# Mutating a nanobody against a ribonuclease P protein

The target is the ribonuclease P protein component from a Marinimicrobia bacterium.

Target sequence: MKYSLSSADFKYVYSNSKSLLIQEIRYYYLKDQNPQLGFIVSRKYGNSVERNLFKRRCRHKFYELIKNGFPYSIIIKPKAQNIDWNIIKSSLESLNAEIT

Starting nanobody, numbered sequentially along the chain: EVQLVESGGGLVQPGGSLRLSCTTSTSISSINLMGWYRQAPGKQRELVASILKNGYLFYADSMKGRFTISRDNARNTVFLEMNNLTTEDTAVYYCNASILTSSRVLKRYWGQGTQVTVSS

A model of the two together, with the target as the first chain:
């Protein structure tokens, strides 16, 4: 994945980021010249199909934000099960509005 | 601006070993994260190994104890020891450094890469 945090980058971003809780999703964010995306999605969220769908939807919206100049690496941690596409879209837009 | 220069690549037979070096233009003790990535033809760049400023190490699962990352702060150099090489290790190997600026912006620096070719 071109915009995925490596294991080492993940640990560094997580340790140096601020966080916000928006619509049952916790976002960790750190300003980055080359923004990248990571996840904390446990088996409590759902099965592997459900977890992968969540990640894919988050990546799709994140790529849109990056193309429009969003300057943060983020780590996404859902705090509820089965978060739908509309919540993913609205929470990432809210994050963008709040921290930029 | 941080400059990274890789060396130590080359042609080696399967089962062989190589040691890659990456020398930095700044004090290595001031760099937050350094590591090695590789990119084989037609594939995406992937993490091989990295070392944090505090000495904590990461290795990609596919390396299975064959590769060792280390550093020499006095020489501003990070090393990758590669053992039991196979043709699937053929790639361009890149040194990477990450620095969090005083204005809290993460910046990444890349070397130009060094070719490793494993062939019989």
């Amino acid at each position: 994945m071109k915009y995925s945090l490596s294991s080492a980058d993940f640990k560094y971003v997580y340790s140096n980021s601020k966080s916000l809780l928006i619509q049952e999703i916790r976002y960790y964010y750190l300003k980055d010249q080359n923004p990248q995306l990571g996840f904390i999605v446990s088996r409590k969220y759902g099965n592997s199909v459900e977890r992968n769908l969540f990640k894919r939807r988050c990546r799709h919206k994140f790529y849109e934000l990056i193309k429009n100049g969003f300057p943060y690496s983020i780590i996404i941690k859902p705090k509820a099960q089965n978060i739908d596409w509309n919540i993913i879209k609205s929470s990432l837009e809210s994050l963008n509005a709040e921290i930029t | 601006e941080v400059q990274l220069v890789e060396s130590g690549g080359g042609l080696v037979q399967p089962g062989g070993s190589l040691r890659l070096s990456c020398t930095t233009s700044t004090s290595i003790s001031s760099i937050n994260l350094m590591g090695w990535y590789r990119q084989a033809p037609g594939k995406q760049r992937e993490l091989v190994a990295s070392i944090l400023k505090n000495g904590y190490l990461f290795y990609a699962d596919s390396m299975k104890g064959r590769f060792t990352i280390s550093r020499d702060n006095a020489r501003n150099t990070v090393f990758l020891e590669m053992n039991n090489l196979t043709t699937e290790d053929t790639a361009v190997y890149y040194c990477n450094a990450s620095i969090l600026t005083s204005s809290r912006v993460l910046k990444r620096y890349w070397g130009q890469g060094t070719q490793v070719t494993v062939s019989s």

All structures and binding effects here are computed, and confirming them would take experiments.

## Asn32Leu and Leu106His

With Asn32Leu in CDR1 and Leu106His in CDR3, predicted affinity falls. In the starting binder, Asn32 hydrogen-bonds to target Tyr12, while Leu106 rests against target Tyr12, Leu30 and Asp32. The variant cannot be placed reliably, so its contacts are unknown. The starting sequence remains the working design.

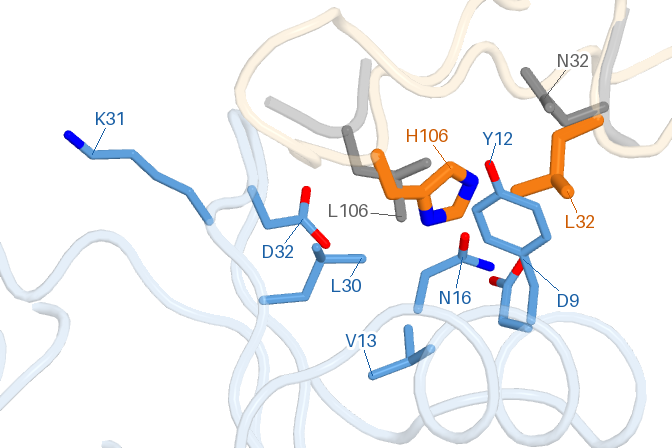
Leu106His and Asn32Leu overlaid on the earlier pose, with old side chains gray, new ones orange and target residues, including Tyr12 and Leu30, blue. These views use one predicted model apiece and draw its polar contacts as dashes; some don't hold up in repeat predictions, and the text doesn't count them.

## Ile28Leu, Asn32Asp and Ser98Gly

The variant carrying Ile28Leu, Asn32Asp and Ser98Gly comes out ahead in the prediction and becomes the working design. Binder Asp32 keeps the hydrogen bond to target Tyr12, Gly98 gives up a faint contact with target Asp9, and position 28 has no steady contact either way. Binder Leu33 shifts from target Ala8 and Asp9 to Tyr12. No single mutation clearly explains the gain.

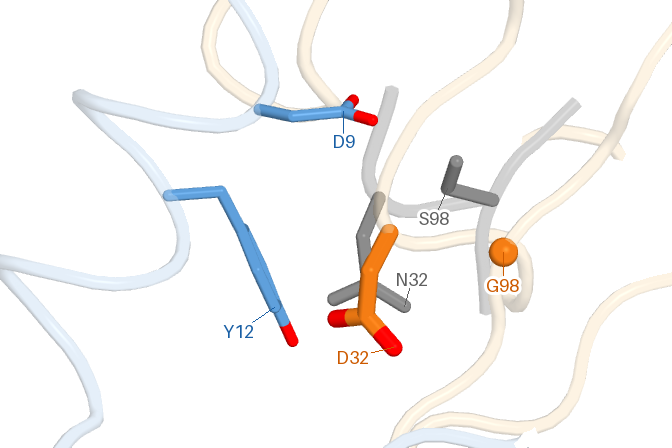
Asn32Asp and Ser98Gly beside target Asp9 and Tyr12.

## Asp32Asn, Phe58Tyr and Leu106His

Asp32Asn, Phe58Tyr and Leu106His together make the nanobody far less likely to bind, by the model, and its placement is uncertain. Phe58, in CDR2, lies against target Ser7, Ala8 and Lys11 in the working design. His106 has now appeared in two losing variants, though never alone.

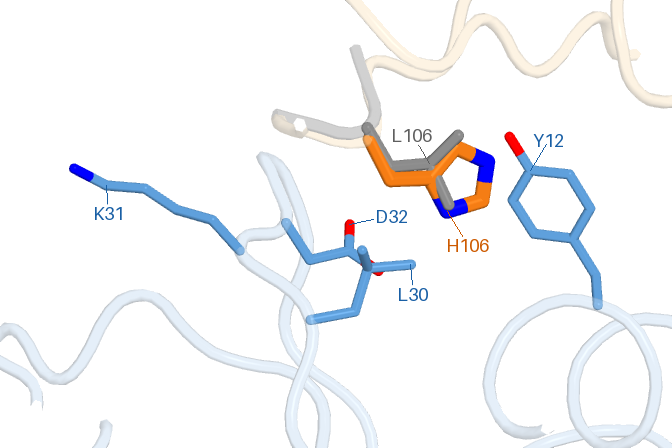
Leu106His with target Tyr12, Leu30, Lys31 and Asp32.

## Ser50Leu, Phe58Leu and Leu100Ile

Predicted affinity decreases sharply with Ser50Leu, Phe58Leu and Leu100Ile. Beforehand, binder Ser50 grazes target Ala8, which Phe58 also touches, and Leu100 meets target Asn16. Leucine at 50 might crowd the target helix, but without a dependable pose that is conjecture.

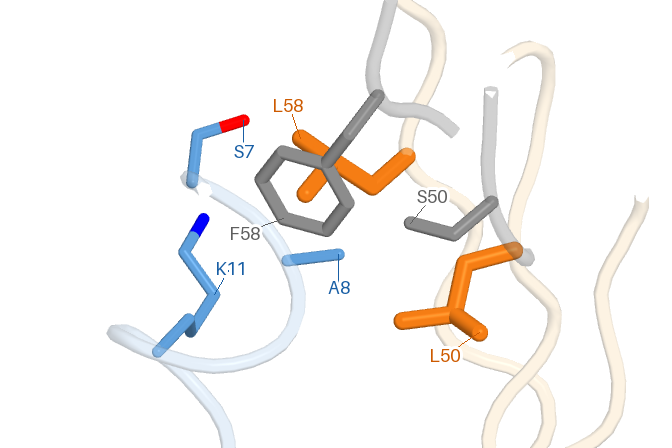
Phe58Leu and Ser50Leu near target Ser7, Ala8 and Lys11.

## Leu33Lys and Tyr56Trp

The Leu33Lys and Tyr56Trp variant is predicted to bind far worse. One mutation puts a charge where CDR1 meets target Tyr12, and the other enlarges the CDR2 ring lying against target Lys11. Either could be disruptive, and no reliable complex emerges to tell them apart.

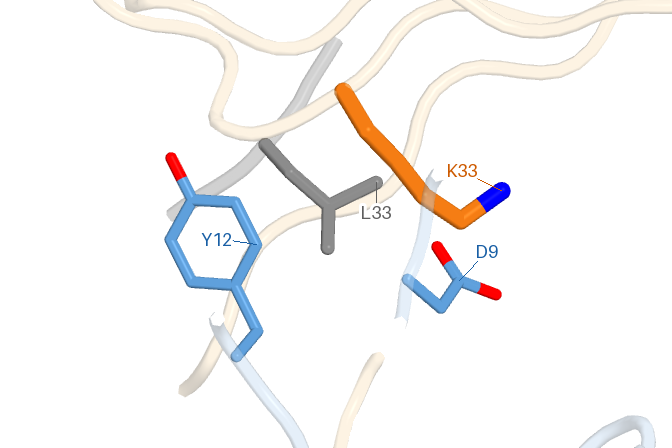
Leu33Lys with target Asp9 and Tyr12.

## Leu28Ile, Asp32Asn and Leu52Phe

Combining Leu28Ile, Asp32Asn and Leu52Phe puts the variant far behind in the prediction, with its pose unresolved. The first two restore starting residues. Binder Leu52 sits among target Ala8, Lys11 and Tyr12, where a rigid phenyl ring may not fit.

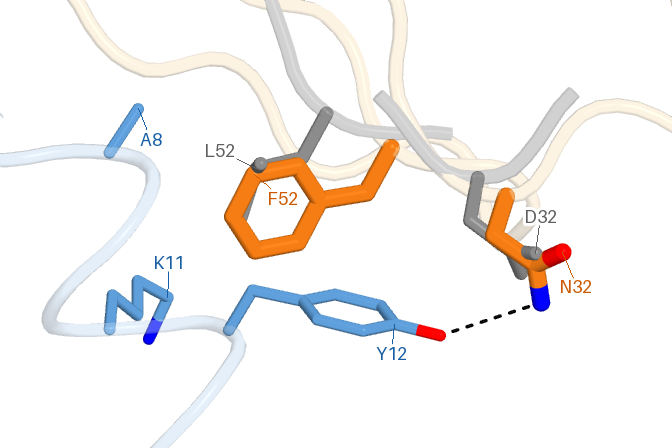
Leu52Phe and Asp32Asn near target Ala8, Lys11 and Tyr12.

## Tyr56Glu

Predicted affinity rises with Tyr56Glu alone. Like tyrosine, glutamate lies against target Lys11, but its carboxylate also forms a salt bridge with the lysine. That charge pairing is the likely source of the gain, and Glu56 joins the working design.

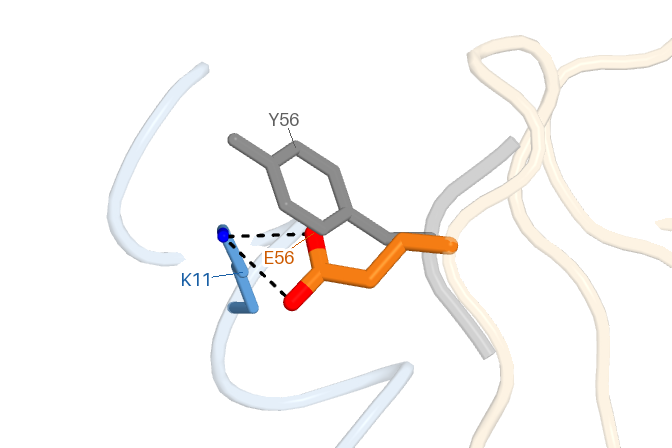
Tyr56Glu beside target Lys11.

## Leu106Ile

With Leu106Ile, predicted affinity decreases. Both residues touch target Tyr12, Leu30 and Asp32 and make backbone-to-backbone hydrogen bonds with target Lys31 and Gln33. The contacts do not explain the loss, although isoleucine's branch next to the backbone may fit less comfortably.

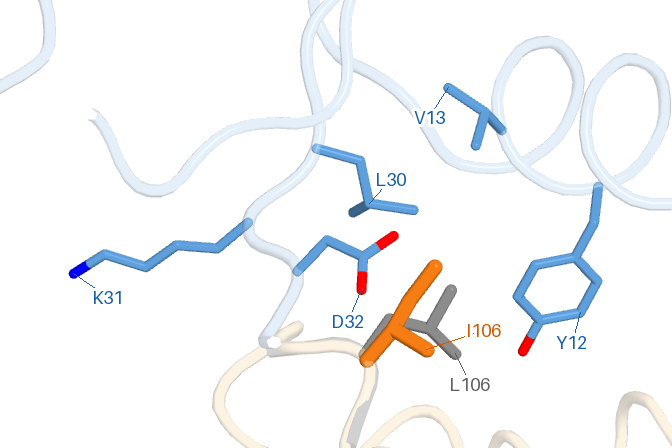
Leu106Ile among target Tyr12, Val13, Leu30, Lys31 and Asp32.

## Glu56Tyr, Leu106Gln and Arg108Lys

A variant with Glu56Tyr, Leu106Gln and Arg108Lys is predicted to bind much worse. It removes the acid paired with target Lys11, makes position 106 polar, and replaces the CDR3 arginine that bridges target Asp9 and Asp32. Lysine keeps the charge but may span two carboxylates less well. The new pose is too uncertain to check this.

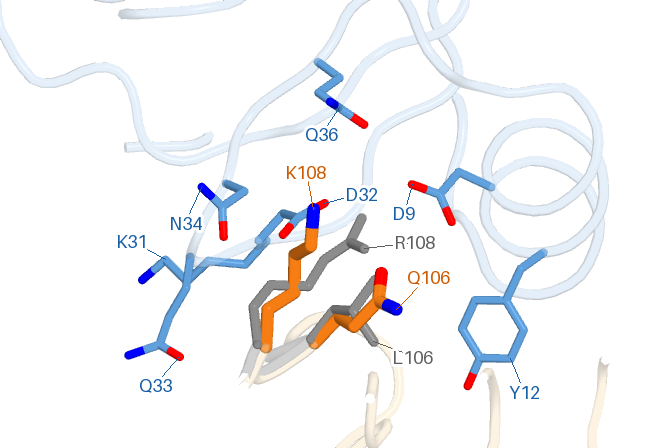
Leu106Gln and Arg108Lys overlaid on the earlier pose, near target Asp9, Tyr12 and Asp32.

## Phe58Val and Arg104Pro

Predicted affinity increases with Phe58Val and Arg104Pro, and both are carried forward. Val58 keeps contact with target Ser7 and Ala8, while framework Tyr37 and Leu47 gain packing against target Ser6 and Ala8, respectively. The smaller side chain may let the framework settle closer. In CDR3, Pro104 loses arginine's hydrogen bond to the backbone of target Asn16 and only brushes target Lys31.

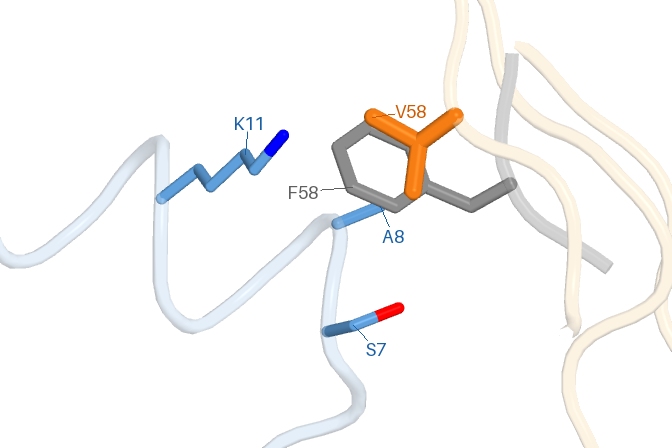
Phe58Val beside target Ser7, Ala8 and Lys11.

## Ser50Thr, Leu52Thr and Lys107Arg

Adding Ser50Thr, Leu52Thr and Lys107Arg makes predicted affinity fall steeply. Thr50 contacts the target only lightly, Thr52 settles against target Ala8 and Tyr12, and Arg107 against target Gln33. However, binder Tyr37 loses its hydrogen bond and packing with target Ser6, and Leu47 leaves target Ala8. These framework contacts may matter more than those gained.

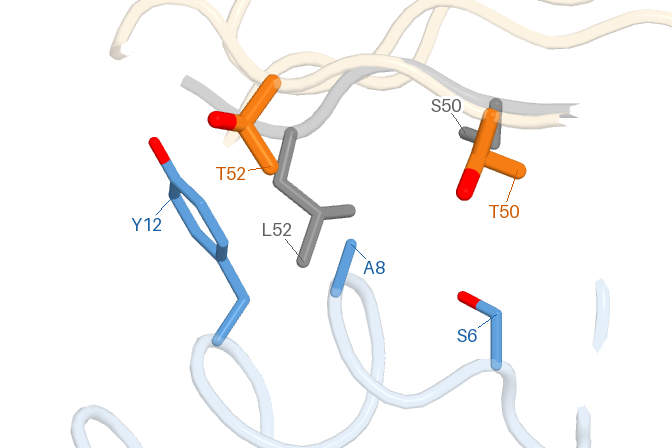
Leu52Thr and Ser50Thr near target Ser6, Ala8 and Tyr12, with the old binder overlaid on the new pose.

## Val58Phe

On its own, Val58Phe comes out far behind in the prediction. Phenylalanine touches target Ser7 and Ala8 just as valine does, but binder Tyr37 again loses its hold on target Ser6. This reversal isolates the advantage of valine and suggests that the ring is too bulky here.

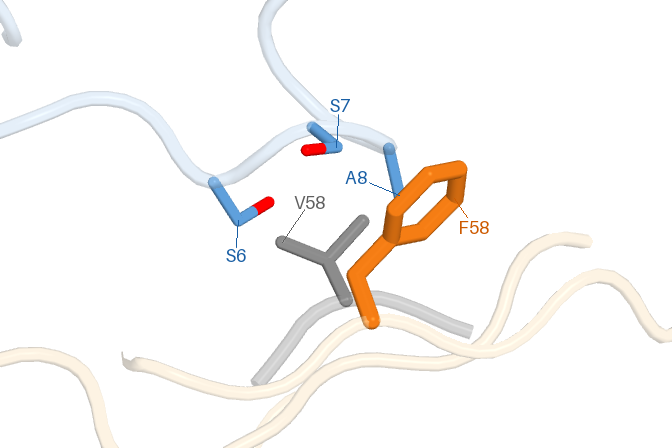
Val58Phe near target Ser6, Ser7 and Ala8, with the old binder overlaid on the new pose.

## Pro104Arg and Leu106Tyr

With Pro104Arg and Leu106Tyr, the nanobody is more likely to bind, by the model, and both enter the working design. Arg104 recovers its hydrogen bond to the backbone of target Asn16. Tyr106 preserves leucine's backbone pairing and its packing with target Tyr12 and Asp32, and adds a hydrogen bond to target Asp9. Either new bond could contribute.

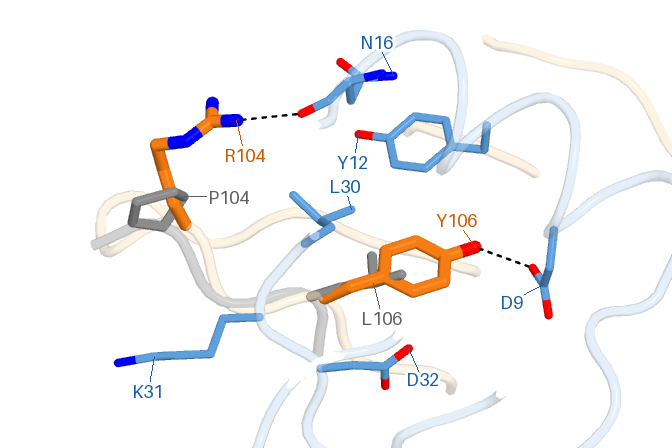
Leu106Tyr and Pro104Arg with target Asp9, Tyr12, Asn16 and Asp32.

## Val58Trp

Val58Trp is predicted to bind far worse. In the working design, valine now reaches target Ser7, Ala8 and Lys11, whereas tryptophan meets only Ser7. Binder Tyr37 also loses its packing with target Ser6. The larger residue touches less of the helix, probably because it cannot nestle against it.

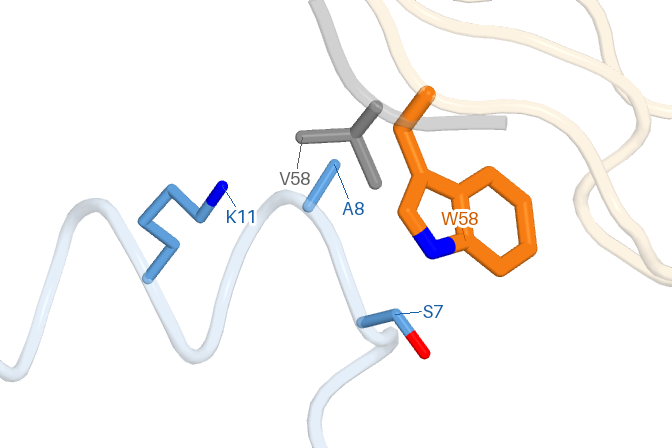
Val58Trp beside target Ser7, Ala8 and Lys11.

## Asp32Asn, Val105Glu and Tyr106Leu

The Asp32Asn, Val105Glu and Tyr106Leu variant comes out behind in the prediction. Binder Asn32 still hydrogen-bonds to target Tyr12, but Leu106 lacks the bond to target Asp9. Glu105 loses valine's contact with target Gln33 and brings a possibly repulsive charge near target Asp32. Binder Arg108 also trades hydrogen bonds with target Asn34 and Gln36 for one with Gln33.

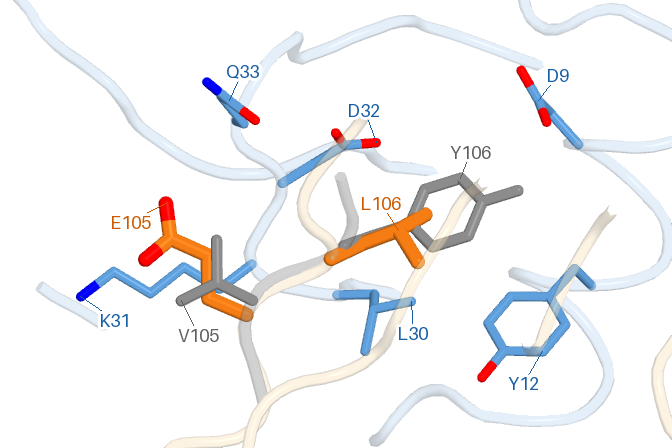
Tyr106Leu and Val105Glu near target Asp9, Tyr12, Asp32 and Gln33.

## Asp32Leu, Val105Ser and Tyr106Leu

Predicted affinity falls a long way with Asp32Leu, Val105Ser and Tyr106Leu. Binder Leu32 touches target Tyr12 without a hydrogen bond, and Leu106 loses both target Asp9 and Tyr12. Binder Arg104 lets go of target Asn16 as well. Ser105 gains hydrogen bonds to the backbone of target Asp32 and Gln33, apparently too little to compensate.

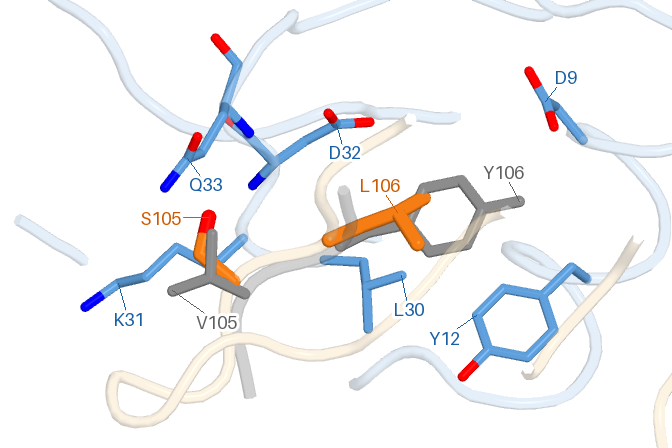
Tyr106Leu and Val105Ser near target Asp9, Tyr12, Asp32 and Gln33.

## Glu56Ala and Val105Tyr

Glu56Ala with Val105Tyr leaves the nanobody much less likely to bind, by the model. Tyr105 meets the same target residues as valine: Lys31, Asp32 and Gln33. Ala56, short and uncharged, scarcely reaches target Lys11. The missing salt bridge is the more evident explanation, though a cost from the tyrosine cannot be excluded.

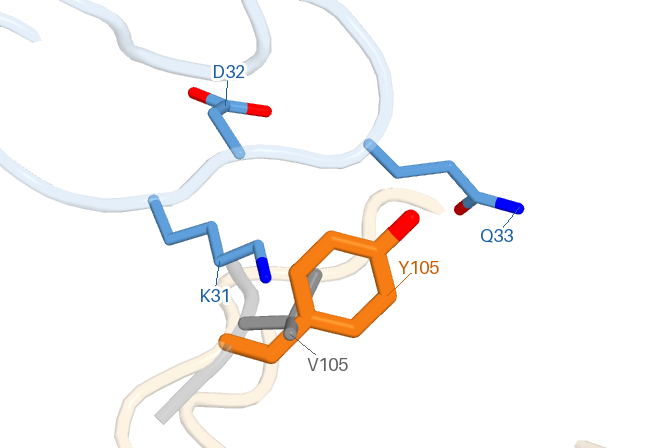
Val105Tyr beside target Lys31, Asp32 and Gln33.

## Val58Phe and Val105Glu

When Val58Phe is paired with Val105Glu, predicted affinity decreases greatly. Phe58 retains valine's partners, but binder Leu47 shifts from target Ala8 to Ser6, and Glu105 again misses target Gln33. The result agrees with the earlier penalty for phenylalanine alone, leaving glutamate's share unknown.

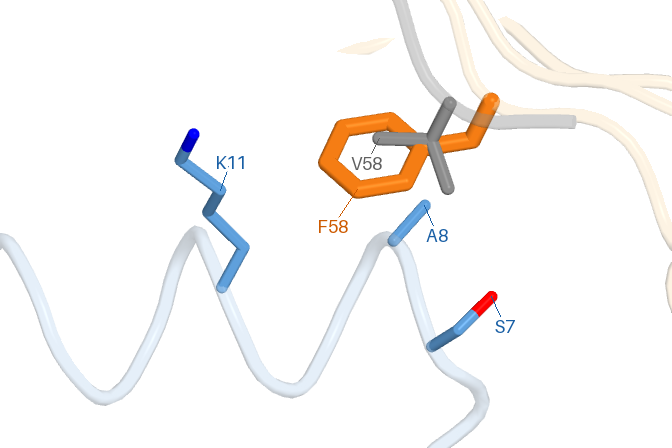
Val58Phe with target Ser7, Ala8 and Lys11.

## The final design and what the target wants

The best design overall carries Ile28Leu, Asn32Asp, Tyr56Glu, Phe58Val, Ser98Gly and Leu106Tyr. It is predicted to bind far better than the starting nanobody, with a confidently modelled interface.

Final sequence: EVQLVESGGGLVQPGGSLRLSCTTSTSLSSIDLMGWYRQAPGKQRELVASILKNGELVYADSMKGRFTISRDNARNTVFLEMNNLTTEDTAVYYCNAGILTSSRVYKRYWGQGTQVTVSS

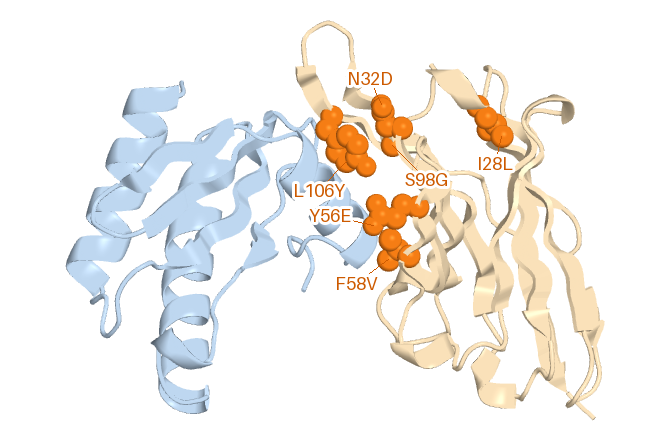
The whole final complex, with the target pale blue, the binder pale orange and side chains that differ from the start as orange spheres.

Along the target helix, the predictions favor glutamate at binder position 56, to pair with target Lys11, and a compact valine at 58, against target Ser7 and Ala8. Single mutations support both choices. The favored designs also keep a hydrogen-bonding residue at 32, best represented by aspartate, and leucine at 33, both facing target Tyr12. Framework Tyr37 and Leu47 stay in contact with target Ser6 and Ala8.

In CDR3, the predictions favor backbone pairing between position 106 and target Lys31 and Gln33, with a tyrosine there to reach target Asp9. Around it, Arg104 bonds to the backbone of target Asn16, Val105 lies along target Lys31 to Gln33, and Arg108 bridges target Asp9 and Asp32. These side-chain preferences rest on combined mutations and are less certain.

The clearest things to avoid are large aromatic residues at binder position 58 and, less severely, isoleucine at 106. The predictions also disfavor variants that give up the salt bridge to target Lys11 or draw the framework away from target Ser6, even when they gain contacts elsewhere.